The surface this nanobody covers is made of two short helices, the loops beside them and the target's N-terminal segment. The target is the regulatory subunit of cyclin-dependent kinases, a eukaryotic protein.

Target sequence: MSKKQIYYSDKYTDEEFEYRHVVLPKQLSKLVPTSHLMTEEEWRGLGVQQSQGWIHYMIHKPEPHILLFRRPLPKD

Starting nanobody: QVQLVESGGGLVQPGGSLRLSCAASGRSFSDDNLRSMAWFRQAPGQGLEAVATIIWKSGRPYYADSVKGRFTISRDNSKNTLYLQMNSLRAEDTAVYYCAAVVVDGEVALYWGQGTLVTVSS

In silico complex, binder last:
Amino acid sequence: MSKKQIYYSDKYTDEEFEYRHVVLPKQLSKLVPTSHLMTEEEWRGLGVQQSQGWIHYMIHKPEPHILLFRRPLPKD
Amino acid sequence: QVQLVESGGGLVQPGGSLRLSCAASGRSFSDDNLRSMAWFRQAPGQGLEAVATIIWKSGRPYYADSVKGRFTISRDNSKNTLYLQMNSLRAEDTAVYYCAAVVVDGEVALYWGQGTLVTVSS
């Protein structure tokens, strides 16, 4: 058994979305789907701990353990 | 801290069935800390392959394409036990099967069992 930290990047925005990436320990890479974007339930099942509303929006094929997230900015 | 013990492996003919079990033992953990469990396998001379994953709280399963329609992952959360029903077994399913658990307690940990051998041969 080996305990590892999940890395949560700083956030950045464009006019519509807030973005971040999350880096899983490499030992979890084989649990990351290669053919579909993960639901919230799926990425929480890999141990990701972040607030509601984050959407896994793109698969980073060269390094699948790097998860790319975005969420809508508040409309106000 | 968590021990995973697989059972149910053995020798079976092609087309046959086996049911694997994985019991959690030793130090207990809450349902909130256990996020998912999975079956992996490793055939002789091959790398480790994820076979099936189950989200512990909901029971929602996910499968590798190579086993869809033939294998069913399930769990009994009252017994902290994971199952893999393997039907329509083929020679290429021959492997050591490992149970794994994803646990979060501030950090993420992946716990492994010792494995159970499944041999599919006539």

All structures and outcomes here come from computation, and none has been measured. Residues are numbered sequentially along each chain, not by an antibody scheme.

At the start, the binder's CDR1 loop meets target R44 and G45, CDR2 faces target E41 and E42, and CDR3 reaches from the target's N-terminus to its L28 and L46. Each design is made from the running best, initially this starting nanobody, and compared with it.

What happens when the binder changes from S to N at position 58?

Prediction: The design is expected to bind far more weakly. In CDR2, S58 hydrogen-bonds to target E41, whereas the N58 design has no reliably modelled complex. Asparagine can also donate a hydrogen bond, so its greater size or different geometry may be the obstacle.

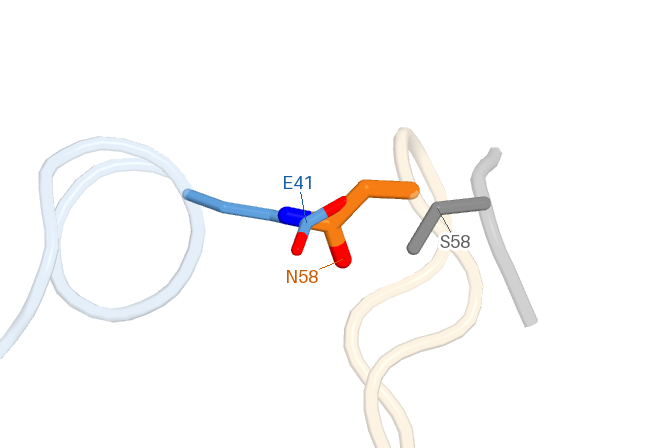
S to N at position 58, overlaid on the earlier pose, with the old side chain gray, the new one orange and target E41 blue. In every panel, a dashed line is a polar contact in that particular model; the text follows the consensus of the predictions, so the two can differ.

How does the binder fare with V to I at position 104 and V to N at position 108?

Prediction: The pair is computed to be highly unfavorable. In CDR3, V104 rests on target G47, while V108 touches target I6, P25 and L28 and shares a backbone hydrogen bond with target K4. The new design cannot be placed with confidence. Polar asparagine may suit that nonpolar setting poorly, but the two effects cannot be separated.

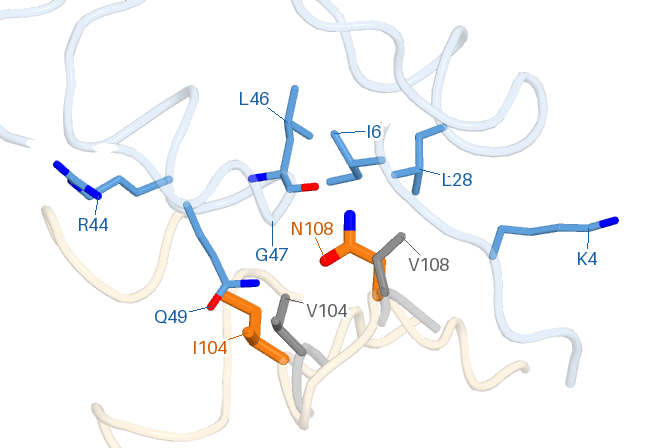
V to I at position 104 and V to N at position 108, overlaid on the earlier pose near target K4, I6, L28 and G47.

What does S to D at position 58 do?

Prediction: Much weaker binding is predicted. No dependable pose emerges to show what becomes of the serine's bond to target E41. Aspartate could repel that glutamate, but neutral asparagine fails too, which suggests a need for the small hydroxyl itself.

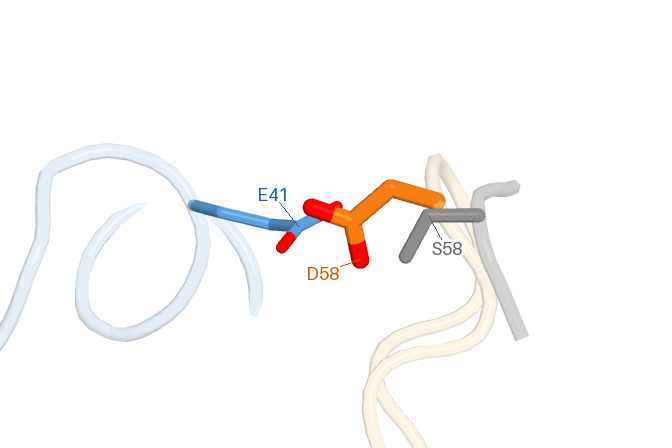
S to D at position 58, overlaid on the earlier pose beside target E41.

What follows from S to T at position 28, in CDR1?

Prediction: This replacement is predicted to be severely damaging. Binder S28 has no consistent contact with the target, and the T28 design has an uncertain pose. The contacts do not explain this result.

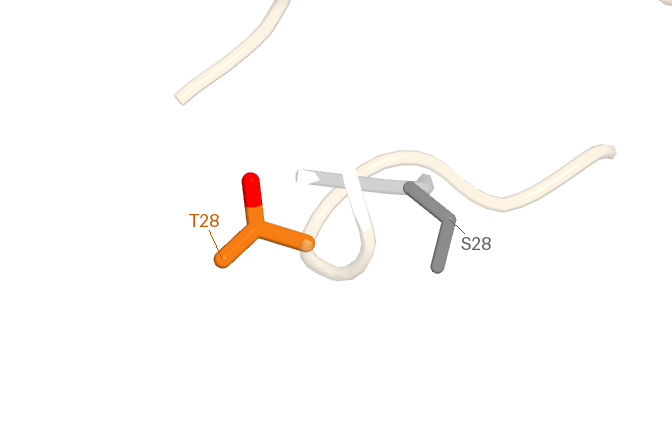
S to T at position 28, overlaid on the earlier pose, with no target residue near enough to draw.

What is the effect of R to N at position 35 together with V to F at position 108?

Prediction: The design is modelled as binding far more weakly. Binder R35, in CDR1, bonds to the backbone of target R44 and leans on target G45, while binder V108 sits against target I6, P25 and L28. No trustworthy pose remains afterward. Asparagine may lack the reach, or phenylalanine may be too bulky.

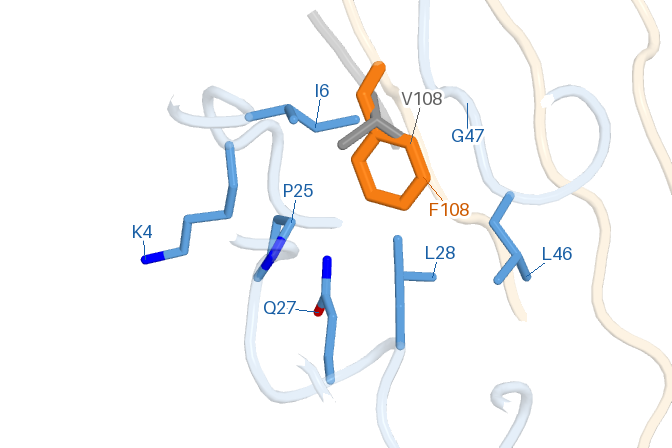
V to F at position 108, overlaid on the earlier pose among target K4, I6, P25 and L28.

What comes of T to Y at position 53 with V to I at position 102?

Prediction: This design is predicted to bind more tightly, and both replacements enter the running best. In CDR2, T53 only grazes target L31, whereas Y53 lies against target L31 and L46. In CDR3, I102 keeps valine's contact with target L46 and adds target L28. Binder F40, L48 and A50 also gain contact with target K30, although CDR3 lets go of target Q5 and P25. The larger side chains probably cover the leucine patch more fully, but neither can take the credit alone.

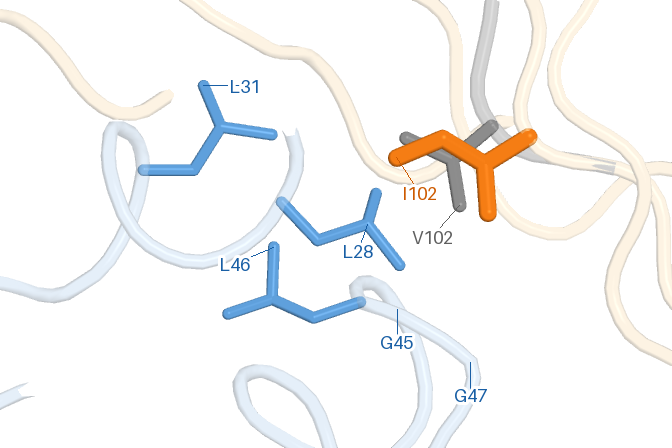
V to I at position 102, with target L28, L31, G45, L46 and G47.

How does R to Y at position 60 affect the binder?

Prediction: The replacement is computed to be unfavorable. R60, in CDR2, lies along target E41 and forms a salt bridge with it, while Y60 hardly reaches that residue. Losing a positive charge beside an acidic surface is the likely cost.

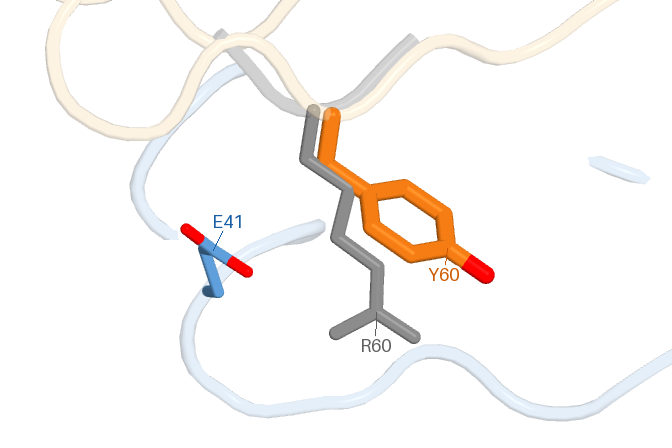
R to Y at position 60, beside target E41.

What about S to P at position 36?

Prediction: A large loss of affinity is expected. S36, in CDR1, hydrogen-bonds to the backbone of target G45, and the proline design finds no convincing pose. Proline has neither a hydroxyl nor a backbone NH to donate, and its ring may also distort the loop.

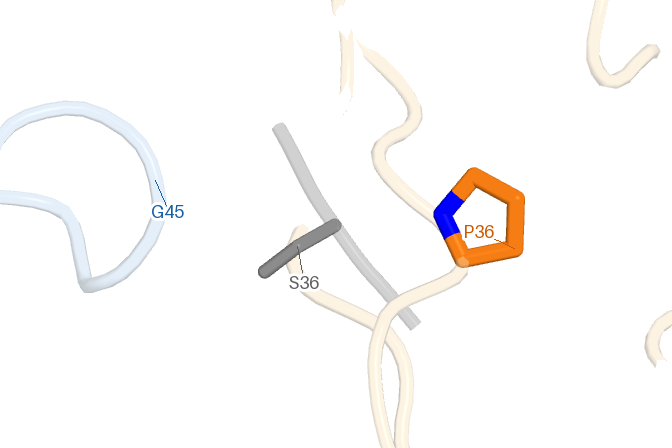
S to P at position 36, overlaid on the earlier pose beside target G45.

What if I to Q at position 55 accompanies R to Y at position 60?

Prediction: Together they are predicted to be very damaging. Binder I55 and R60 both press against target E41, the arginine adding a salt bridge, and the new contacts are too uncertain to describe. Y60 alone costs less on the same running best, so Q55 appears to add harm, perhaps by removing nonpolar support for the glutamate's side chain.

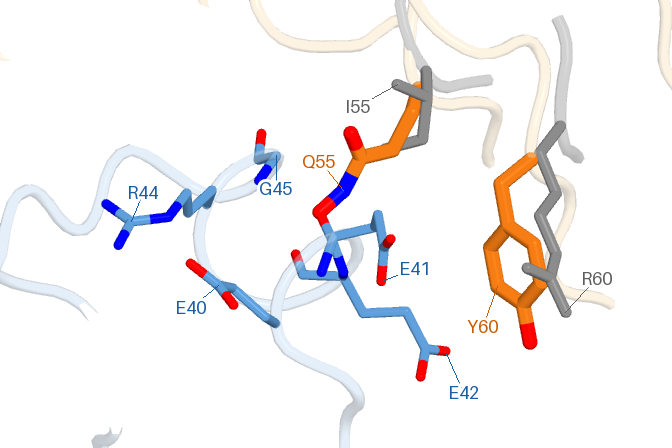
I to Q at position 55 and R to Y at position 60, with target E40, E41, E42, R44 and G45.

Where does L to V at position 110 leave the design?

Prediction: It is predicted to bind more weakly. L110, in CDR3, touches target K4, Q27 and L28 and makes a backbone hydrogen bond with target S2. V110 retains only that bond and the L28 contact, and binder L48 parts from target K30. Valine seems too short to span the site.

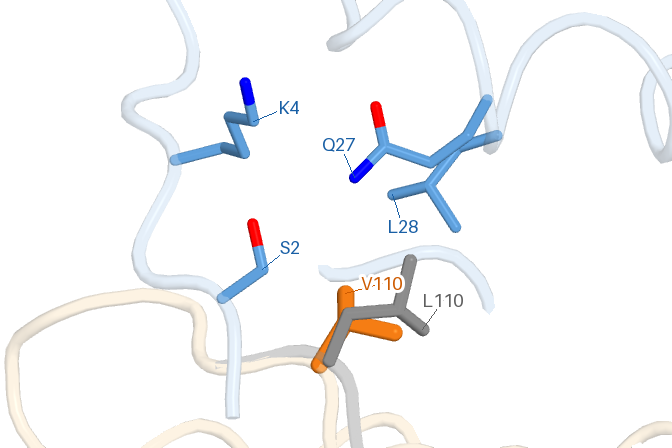
L to V at position 110, with target S2, K4, Q27 and L28.

How does the binder respond to S to R at position 36?

Prediction: The change is computed to be strongly unfavorable. R36 trades serine's bond to target G45 for bonds to the backbone of target L31 and E42, plus contact with target L46. Binder Y53 and Y62 gain bonds to target E42 and T39, respectively. However, binder A50 loses target K30 and L31, and Y53 also leaves L31. The long arginine may pry apart nonpolar packing that the new hydrogen bonds cannot make up for.

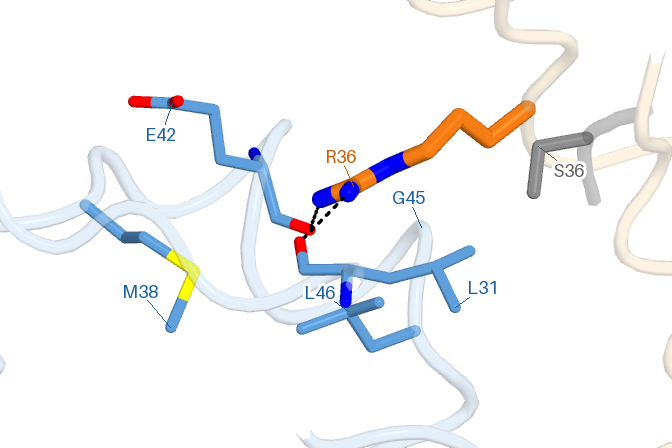
S to R at position 36, among target L31, E42, G45 and L46.

What results from Y to I at position 62?

Prediction: This replacement is predicted to be advantageous and joins the running best. Y62, in CDR2, bonds to target E41 and rests on target E42. I62 keeps only the latter contact, while binder Y53 gains a hydrogen bond to the backbone of E42. The smaller side chain may let CDR2 settle more comfortably against the helix.

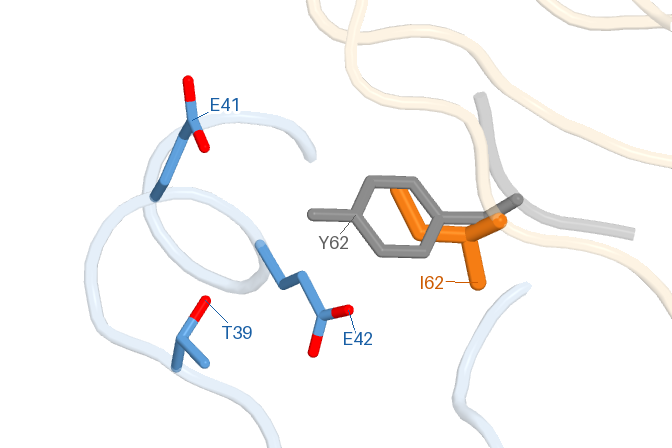
Y to I at position 62, with target T39, E41 and E42.

What does V to Q at position 108 bring?

Prediction: The modelled binding is far weaker. In the running best, V108 touches target I6 and G47 and pairs backbones with target K4. Q108 keeps I6 and bonds to the backbone of target L46, but loses the other two interactions. Binder E107 gains a bond to target Q5, while binder S36 and F40 lose packing against target G45 and K30. A longer, polar side chain plausibly pulls CDR3 out of line with the target's N-terminal segment.

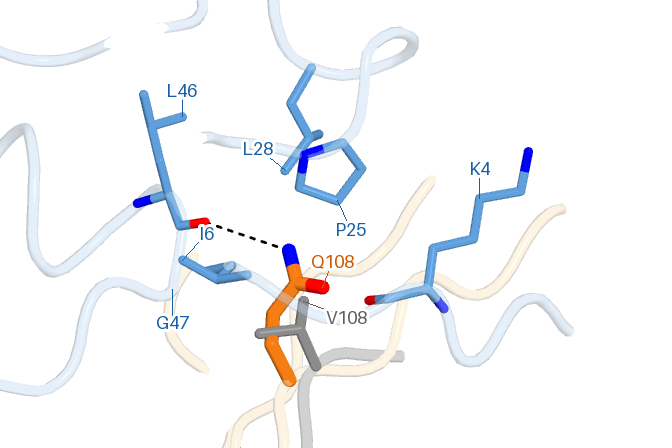
V to Q at position 108, with target K4, I6, L46 and G47.

How do R to M at position 60 and G to T at position 106 work out together?

Prediction: The combination is computed to be very unfavorable. Binder M60 touches target E41 and E42 but cannot form arginine's salt bridge. In CDR3, the backbone of G106 bonds to target Q49, which T106 merely brushes. The lost charge, the lost flexibility of glycine, or both could be responsible.

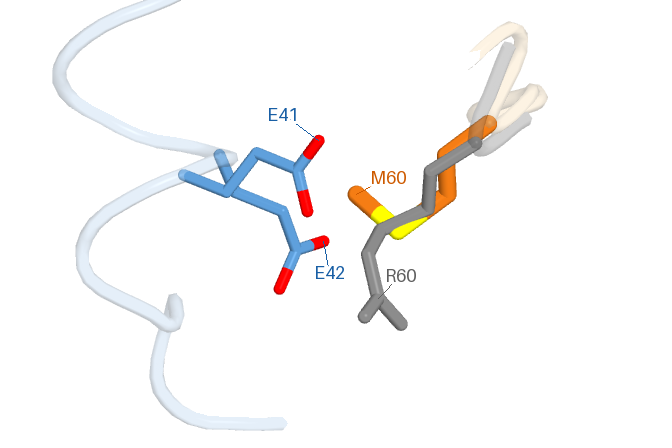
R to M at position 60, beside target E41 and E42.

With binder I62 in place, what does L to V at position 110 do?

Prediction: Weaker binding is again predicted. Both residues make the backbone bond to target S2 and touch target L28, but only leucine reaches target Q27. The repeated loss supports the idea that length matters here.

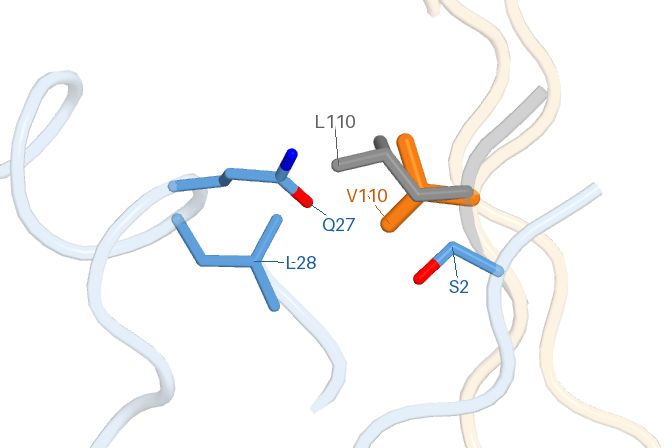
L to V at position 110, with target S2, Q27 and L28.

What is the outcome of Y to L at position 53?

Prediction: The replacement is predicted to be damaging. Binder Y53 covers target L31 and L46 and bonds to the backbone of target E42, whereas L53 touches target L31 and G45 without that bond. Binder R35 picks up target R44, and binder F40 shifts from target K30 to L28, but binder S36 and A38 lose packing. Being nonpolar is apparently not enough, and tyrosine's reach and hydroxyl may both count.

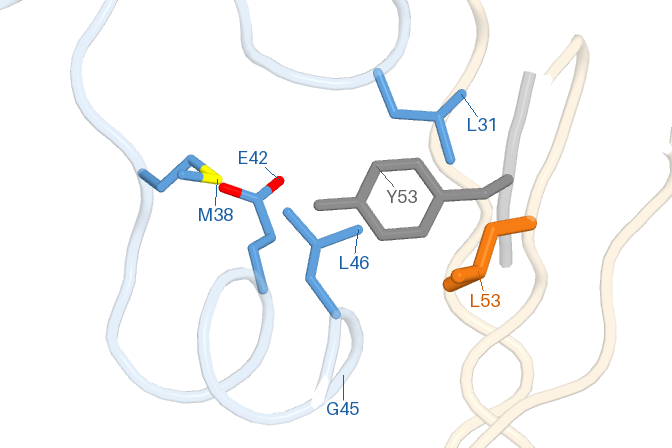
Y to L at position 53, among target L31, E42, G45 and L46.

How does W to I at position 56 turn out?

Prediction: The design is expected to bind more tightly and becomes the running best. Neither side chain at this CDR2 position holds a lasting contact with the target. Elsewhere, binder I62 gains target P33, and framework residues D65 and K68 hydrogen-bond to target S35. Binder L48, V104 and V108 lose contact with target K30, G47 and I6, respectively. The benefit looks indirect, perhaps a shift in how the nanobody sits.

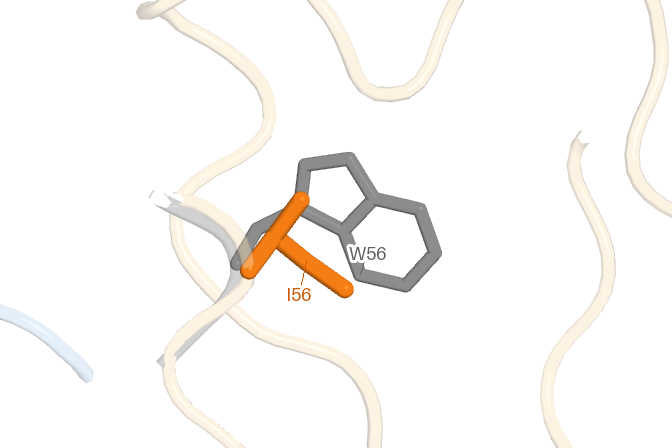
W to I at position 56, with no target residue near enough to draw.

Now that the binder carries I56, what happens with Y to L at position 53?

Prediction: Here the design is predicted to bind far more weakly. L53 keeps target L31 but gives up tyrosine's contact with target L46 and its bond to target E42. Binder A38 loses target L31, and binder F40 leaves target K30 and L31 for Q27, while binder R35 gains target R44. As before, tyrosine seems to support the packing of its neighbors as well as its own.

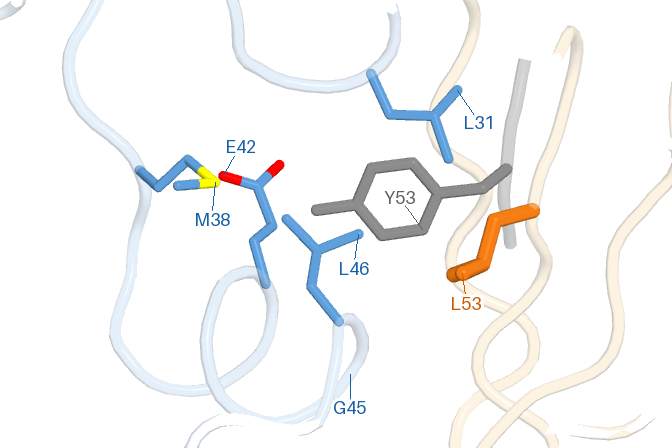
Y to L at position 53, with target L31, M38, E42, G45 and L46.

The best design overall carries T to Y at position 53, W to I at position 56, Y to I at position 62 and V to I at position 102. It is predicted to bind far more tightly than the start, with a confidently modelled interface.

Final sequence: QVQLVESGGGLVQPGGSLRLSCAASGRSFSDDNLRSMAWFRQAPGQGLEAVAYIIIKSGRPIYADSVKGRFTISRDNSKNTLYLQMNSLRAEDTAVYYCAAIVVDGEVALYWGQGTLVTVSS

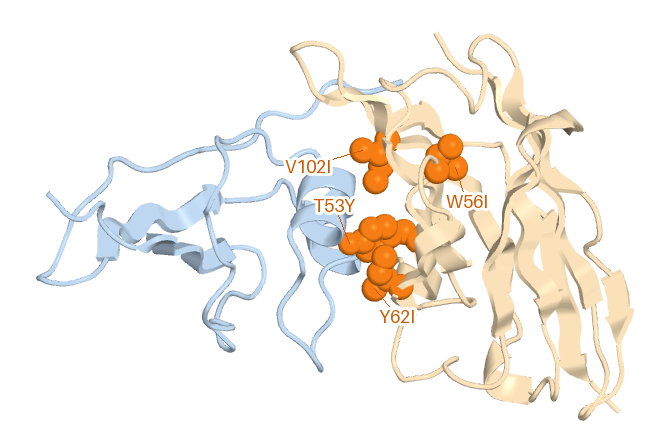
The whole final complex, with the target pale blue, the binder pale orange and the side chains that differ from the start as orange spheres.

Over the target's leucine patch of L28, L31 and L46, the predictions favor broad nonpolar coverage. Binder Y53 and I102 supply it alongside A38, F40 and A50, and tyrosine is preferred to leucine at position 53. Facing the acidic target E41 and E42, they favor a small hydroxyl at binder position 58, isoleucine at 55 and 62, and a positive charge at 60, whose salt bridge goes to E42 in the final design. Isoleucine is also preferred to tryptophan at binder position 56, with framework bonds to target S35 appearing alongside it.

Along the target's N-terminal segment, the predictions favor backbone pairing from binder V108 and L110 to target K4 and S2, with a compact nonpolar side chain at 108 and leucine's reach at 110. They also favor keeping binder S36 against target G45, and binder S28 for reasons the contacts leave open. The changes to avoid are those that remove the charge at binder position 60, replace serine with the larger residues tried at 36 or 58, shorten 110, or trade existing packing for extra hydrogen bonds.